# Fitting a minibinder to an AsnC-family regulator

How do you cover a small hydrophobic patch when it is ringed with charges? That is the problem posed by this site on a bacterial AsnC-family transcriptional regulator, where alanines, leucines and a proline lie among glutamates and arginines.

Here is the target: MITAFVLIRARGSRVQALGEAIAELPQVAEVYSVTGPYDLVALLRLRDLEELDEAVTQGILALEGVERTETLLAFRAYPKRLLDQGFSLGQG

And here is our starting 90-residue minibinder: SEEEMIEKYRNLFRELGKIRRGAMAILRGEEEFSEELLEKLKKAYEKRKKEFEKIKKEGDPPEVHEDYGPIASSLFKAAERDLEKVKALS

Here is the predicted structure of the unmutated complex.
């Protein structure tokens, strides 16, 4: 399982519609409106790197109103350690 | 109303997403191809295409169609491409 973050610049009035459409793409887990120079960030969950090209080029970039994208491929994750139901280890 | 029309487009996006995920499952070998399954996907596609044409004919509010319509058209084209790939498996 490969994780990627796709930063998306969109034509102004279409940000909401694009966010809603991108969220329904097969490889997309989550989409967020963000601050800064991009309008949306999509979280992708992929089987392999070949699927990344499919998701970005054939999926996101194919949607009318997407002006450009920048892809951040994750190569390491730092998950929170969950050893019990939210309580910290070592009561002390 | 604006929110009612947006909701119609949201439903189209959701249903097209289901069709495309179904097609992709077949193309990836996660689901076995059958003519019955392909026909189900085609019927769902045609149903949603007819709904899209009705939504476009309603015409108001025009700013919703201006924003959502072209995106919906792009999604229908993508779904059609996926279905043609599934059909080629027959």
């Amino acid at each position: 399982m490969i994780t990627a973050f796709v930063l998306i610049r969109a034509r102004g009035s279409r940000v909401q519609a694009l966010g809603e459409a991108i969220a329904e793409l097969p490889q997309v887990a989550e989409v967020y409106s963000v601050t800064g120079p991009y309008d949306l960030v999509a979280l992708l969950r992929l089987r392999d790197l070949e699927e990344l090209d499919e998701a970005v080029t054939q999926g996101i970039l194919a949607l009318e109103g997407v002006e450009r994208t920048e892809t951040l491929l994750a190569f390491r994750a730092y998950p929170k350690r969950l050893l019990d139901q939210g309580f910290s280890l070592g009561q002390g | 109303s604006e929110e009612e029309m947006i909701e119609k487009y949201r439903n189209l996006f959701r249903e097209l997403g289901k069709i495309r995920r179904g097609a992709m499952a077949i193309l990836r070998g996660e689901e076995e191809f059958s003519e019955e399954l392909l026909e189900k996907l085609k019927k769902a596609y045609e149903k949603r295409k007819k709904e899209f044409e009705k939504i476009k004919k309603e015409g108001d509010p025009p700013e919703v169609h201006e924003d959502y319509g072209p995106i919906a058209s792009s999604l229908f084209k993508a779904a059609e491409r996926d279905l043609e790939k599934v059909k080629a498996l027959s």

Every structure and binding effect we discuss is predicted by computation, and none is measured at the bench.

The binder starts with two helices against the site. Helix 1 runs past the target's Glu20, Glu24 and Pro26 toward Arg47 and Glu51, while helix 3 covers the target's Ser13, Arg14, Ala17, Leu18 and Leu63. Each round makes replacements in the running best and is judged against it.

## Round 1: E30D/A78K

We begin with E30D/A78K, a predicted gain that becomes the running best. In the binder's loop, Asp30 keeps the salt bridge to target Arg47. On helix 3, Ala78 had no steady partner, whereas Lys78 reaches target Gln58 and hydrogen-bonds to its backbone. That reach may explain the gain, but other contacts shift too, and neither replacement is tested alone.

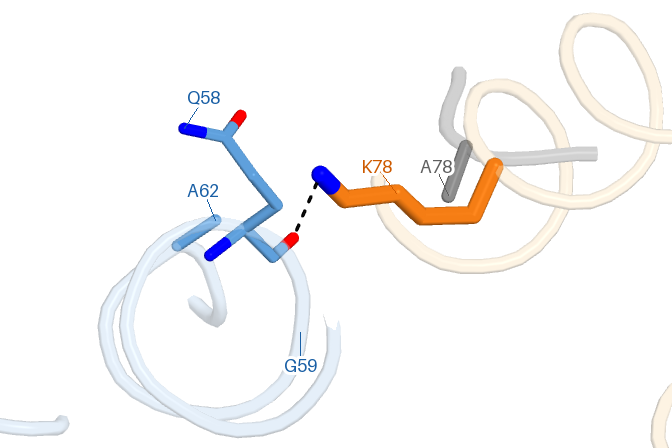
A78K beside target Gln58, Gly59 and Ala62, with the old side chain gray, the new one orange and target residues blue. Here and below, any dashes link polar atoms that lie close in one sampled model; the description keeps to bonds found in a majority of the models.

## Round 2: K78E

K78E is predicted to be severely damaging. The lysine that met target Gln58 is gone, and the binder can no longer be placed reliably. Glutamate cannot donate that hydrogen bond, and it plausibly suits this acidic neighborhood poorly.

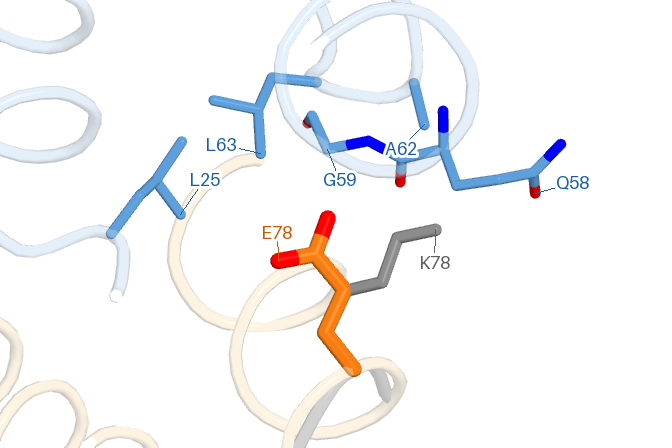
K78E laid onto the earlier pose, near target Gln58, Gly59 and Ala62.

## Round 3: I71V

With I71V we see a large predicted loss. Ile71, on helix 3, rests against target Ala17 and Leu18, while the valine variant has no dependable binding arrangement. Removing one carbon may leave too little hydrophobic contact in this particular design.

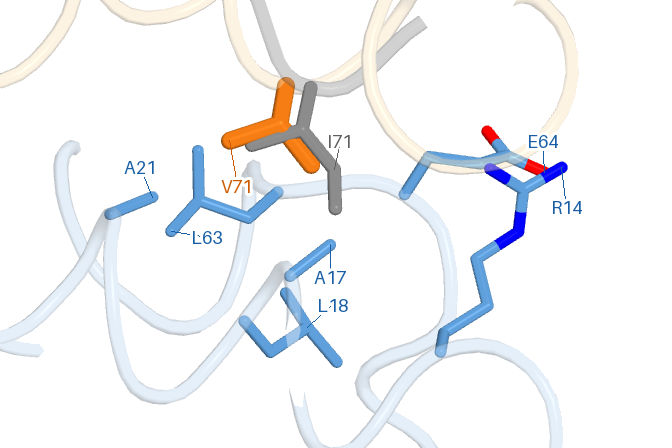
I71V with target Arg14, Ala17, Leu18 and Ala21.

## Round 4: R20M

R20M gives a far better predicted binder, and we carry it forward. On helix 1, Arg20 touched target Pro26; methionine touches both Leu25 and Pro26. A flexible, uncharged chain probably suits that nonpolar spot better. Elsewhere, binder Tyr68, Pro70 and Ile71 gain packing, although Asp67 loses a salt bridge and Lys78 its hydrogen bond.

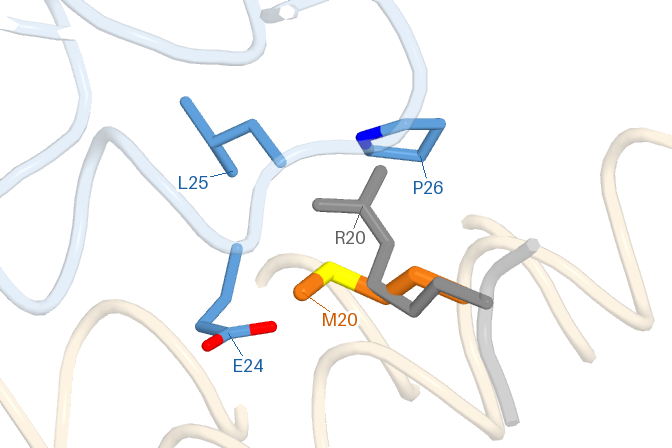
R20M with target Glu24, Leu25 and Pro26.

## Round 5: D82Q

D82Q is predicted to destabilize the complex sharply. Asp82, on helix 3, sits near target Glu54, so you might expect neutralizing it to relieve repulsion. Yet no trustworthy arrangement emerges, and the contacts do not explain why.

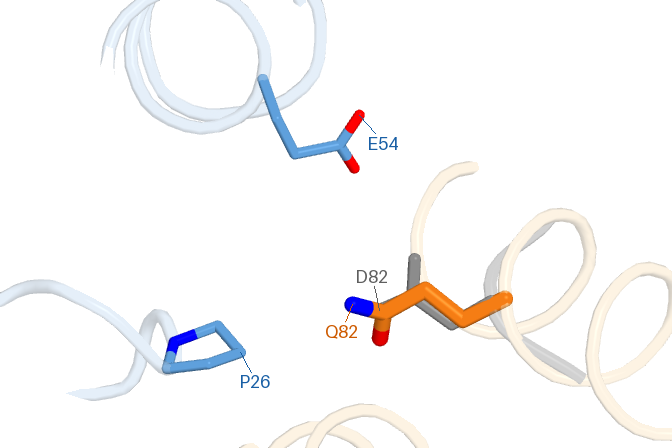
D82Q laid onto the earlier pose, near target Pro26 and Glu54.

## Round 6: R14K/D67E

Next comes R14K/D67E, a large predicted loss. The binder's Arg14, on helix 1, only grazes target Glu24, while its Asp67, on helix 3, hydrogen-bonds to target Ser13 and lies against target Arg14. Both charges are preserved, yet the binder's placement becomes uncertain. Side-chain shape may matter, though this pair cannot tell us where.

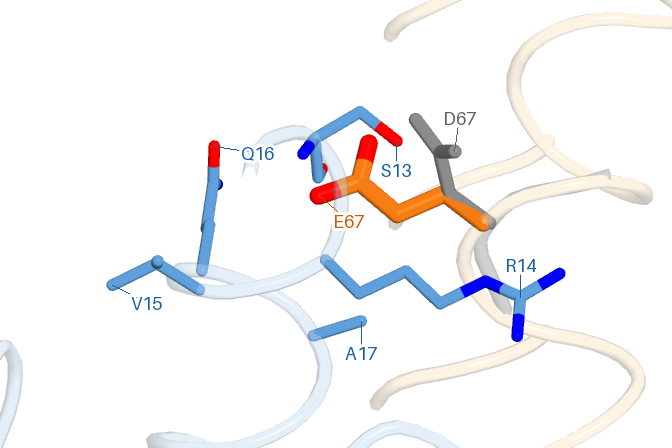
D67E laid onto the earlier pose, beside target Ser13 through Ala17.

## Round 7: R28N/K78N

R28N/K78N makes a much poorer predicted binder, with no reliable docking. In the running best, Arg28 on helix 1 forms a salt bridge with target Glu51, and Lys78 now forms one with target Glu54. Short, neutral asparagines can supply neither bridge, a likely cost that we cannot divide between them.

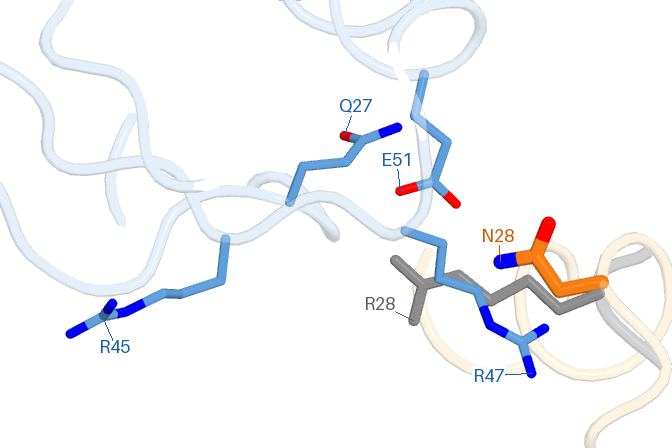
R28N laid onto the earlier pose, near target Arg47 and Glu51.

## Round 8: E66K

For E66K, the predicted loss is large. Glu66, on helix 3, has a backbone hydrogen bond with target Arg14; lysine makes no lasting contact. Binder Pro70 and Ile71 also lose touch with that arginine, and binder Phe13 with target Ala21. Perhaps the charge reversal disfavors this end of the helix approaching the positive arginine.

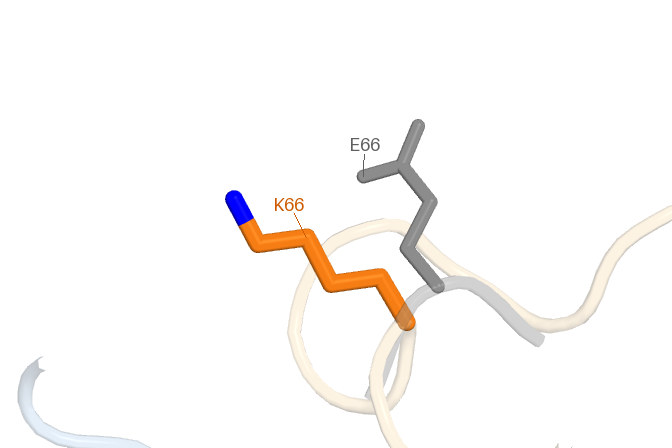
E66K, with no target residue close enough to be drawn.

## Round 9: I71V

I71V returns, and this time it is predicted to be advantageous, so it joins the running best. Valine keeps the contacts with target Ala17 and Leu18 but gives up target Arg14, while binder Ser74 and Arg81 settle against target Glu64 and Gln58, respectively. The only sequence difference from round 3 is the binder's Met20, which may seat it so that the smaller side chain fits.

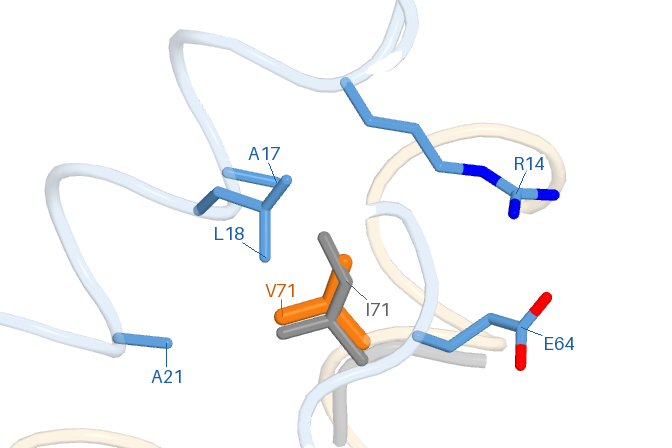
I71V with target Arg14, Ala17, Leu18 and Glu64.

## Round 10: D67E

On its own, D67E is predicted to be highly damaging. Binder Asp67 hydrogen-bonds to target Ser13, and with glutamate the complex has no well-defined arrangement. The extra methylene may push the carboxylate out of register, at least with the rest of this interface unchanged.

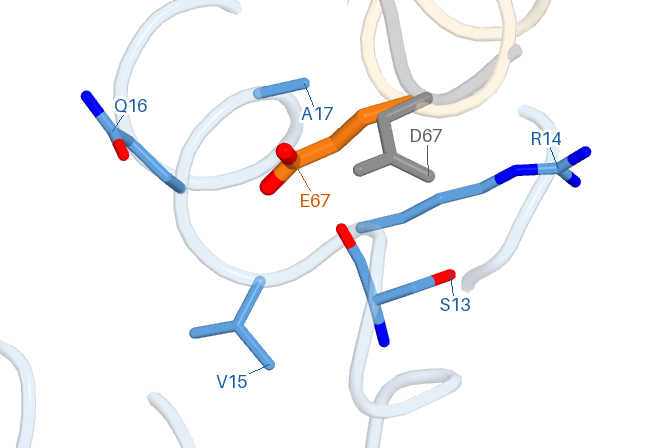
D67E laid onto the earlier pose, with target Ser13, Arg14 and Gln16.

## Round 11: F13R/D67E

F13R/D67E is predicted to be tolerated, with little net change, and the running best stays. On helix 1, Phe13 covered target Ala17, Glu20 and Ala21; arginine trades Ala17 for Glu24 and forms a salt bridge with Glu20. Binder Glu67 now hydrogen-bonds to the target backbone at Gln16 and Ala17 instead of to Ser13.

So Arg13 appears to compensate for the longer acid. But binder Tyr68 and Arg21 lose their hydrogen bonds to target Glu20 and Glu24, which may cancel any benefit.

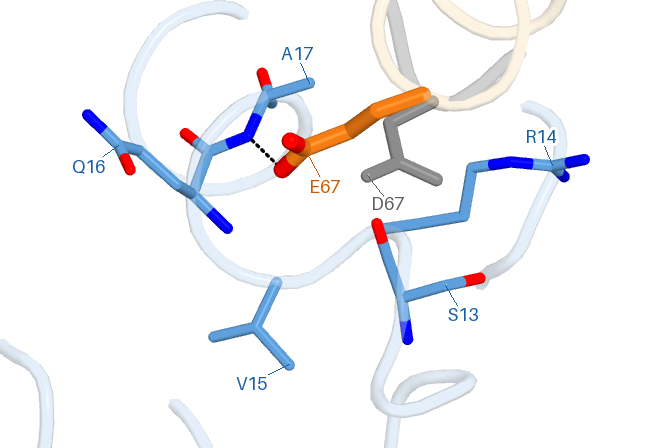
D67E with target Ser13, Arg14, Gln16 and Ala17.

## Round 12: F13W

F13W brings a large predicted loss. Tryptophan touches the same target residues as phenylalanine, Ala17, Glu20 and Ala21, but binder Tyr68 loses its packing against target Glu20, as does Ser74 against target Glu64. The bulkier ring may be nudging helix 3 out of place.

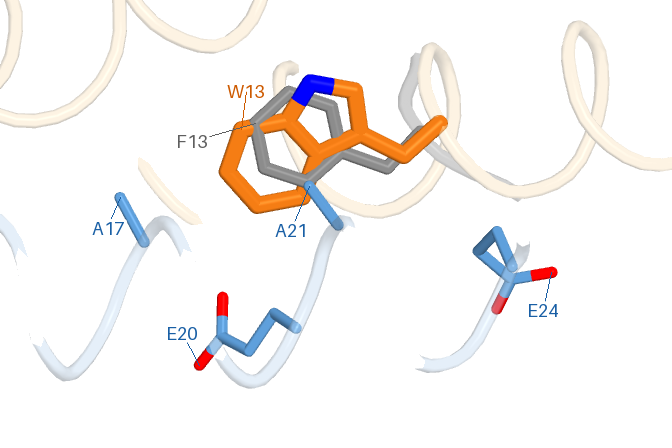
F13W with target Ala17, Glu20, Ala21 and Glu24.

## Round 13: F13R/R81Q

Together, F13R/R81Q are predicted to destabilize the complex greatly, leaving its geometry uncertain. We remove both the ring over target Ala17 and Ala21 and the helix 3 arginine that hydrogen-bonds to target Gln58. Since Arg13 is tolerated in round 11, suspicion falls on the shorter, neutral Gln81, but it is not tested alone.

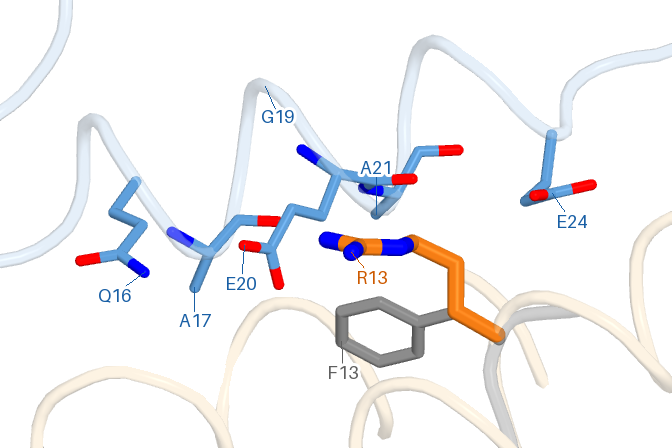
F13R laid onto the earlier pose, near target Ala17, Glu20 and Ala21.

## Round 14: F13R/P61A

F13R/P61A leaves predicted binding about the same and is not carried forward. The binder's loop position 61 has no steady target partner as proline or alanine. Its Arg13 again pairs with target Glu20, and its Tyr68 and Arg21 again lose hydrogen bonds. This looks like an even exchange of polar contacts.

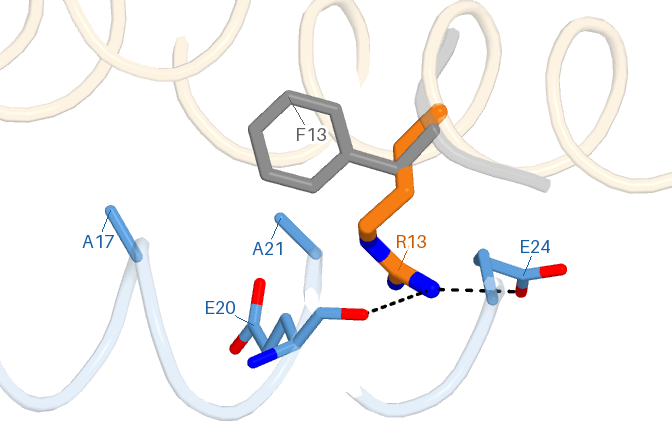
F13R with target Ala17, Glu20, Ala21 and Glu24.

## Round 15: I6M/R28E

With I6M/R28E we get a far poorer predicted binder that cannot be positioned with confidence. On helix 1, Ile6 only brushes target Gln16 and Glu20, whereas Arg28 pairs with target Glu51. Glutamate would turn that attraction into repulsion, a plausible cause, although Met6 may contribute.

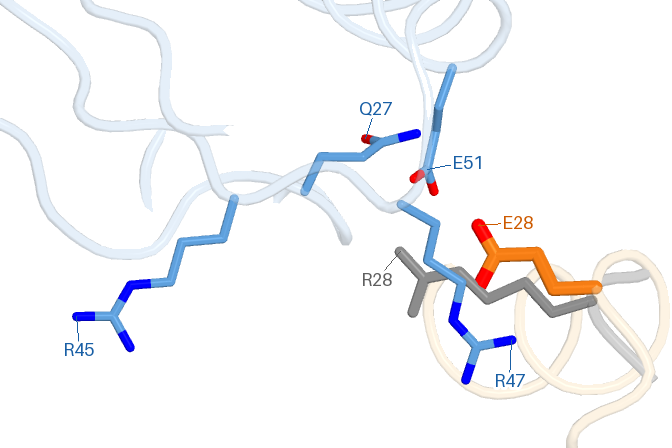
R28E laid onto the earlier pose, near target Arg45, Arg47 and Glu51.

## Round 16: R28Q

R28Q is predicted to be very damaging, and no convincing binding mode remains. Glutamine removes the like charge beside target Arg47, but also the salt bridge to target Glu51. Here the binder's position 28 is isolated, and we can infer that arginine's bridge and its packing against Arg47 outweigh the repulsion.

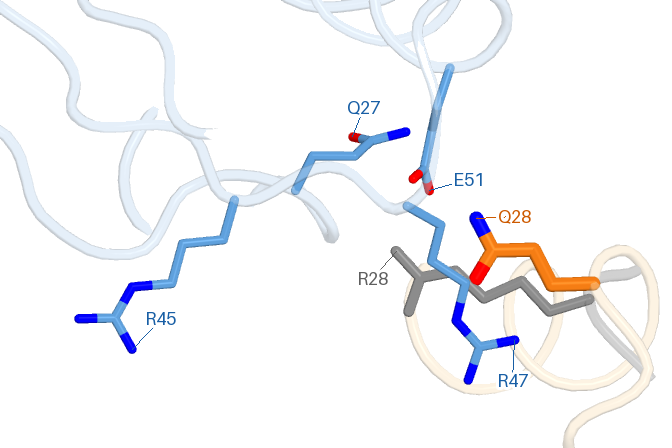
R28Q laid onto the earlier pose, near target Gln27, Arg47 and Glu51.

## What this target wants from a binder

The overall best comes from round 9 and carries R20M/E30D/I71V/A78K. It is a far better predicted binder than the start, with a confidently modelled interface.

Its sequence is: SEEEMIEKYRNLFRELGKIMRGAMAILRGDEEFSEELLEKLKKAYEKRKKEFEKIKKEGDPPEVHEDYGPVASSLFKKAERDLEKVKALS

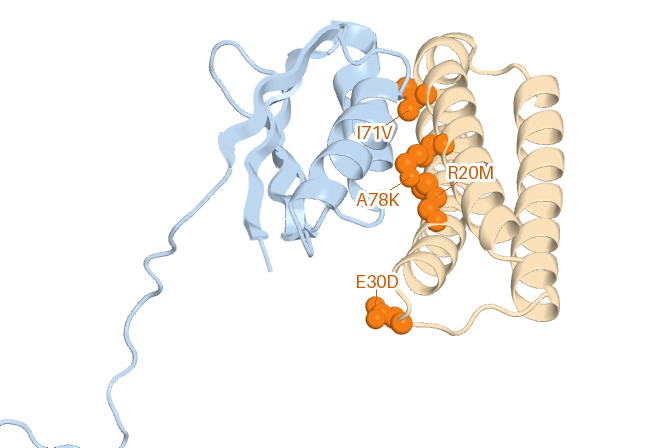
The final complex, with the target pale blue, the binder pale orange and side chains that differ from the start as orange spheres.

The predictions favor closely sized nonpolar side chains at the center of the binder's face: Met20 against target Leu25 and Pro26, Phe13 over target Ala17 and Ala21, and, once Met20 is present, Val71 against target Ala17 and Leu18.

Around that center, they favor long, positive side chains, with Arg28 reaching target Glu51, and Lys78 and probably Arg81 beside target Gln58. They also favor keeping the binder's acids: Glu66 and Asp67 by target Arg14 and Ser13, and Asp82. Binder Arg10, Arg21 and Tyr68 engage target Glu20 and Glu24, though none is varied here.

The predictions argue against tryptophan at binder position 13, charge reversal at 66 or 78, and lengthening Asp67 alone. They also caution against neutralizing Arg28 or Asp82 merely because a like charge is nearby. And as Val71 shows, a replacement that is disfavored in one design can be worth revisiting once another part of the interface has changed.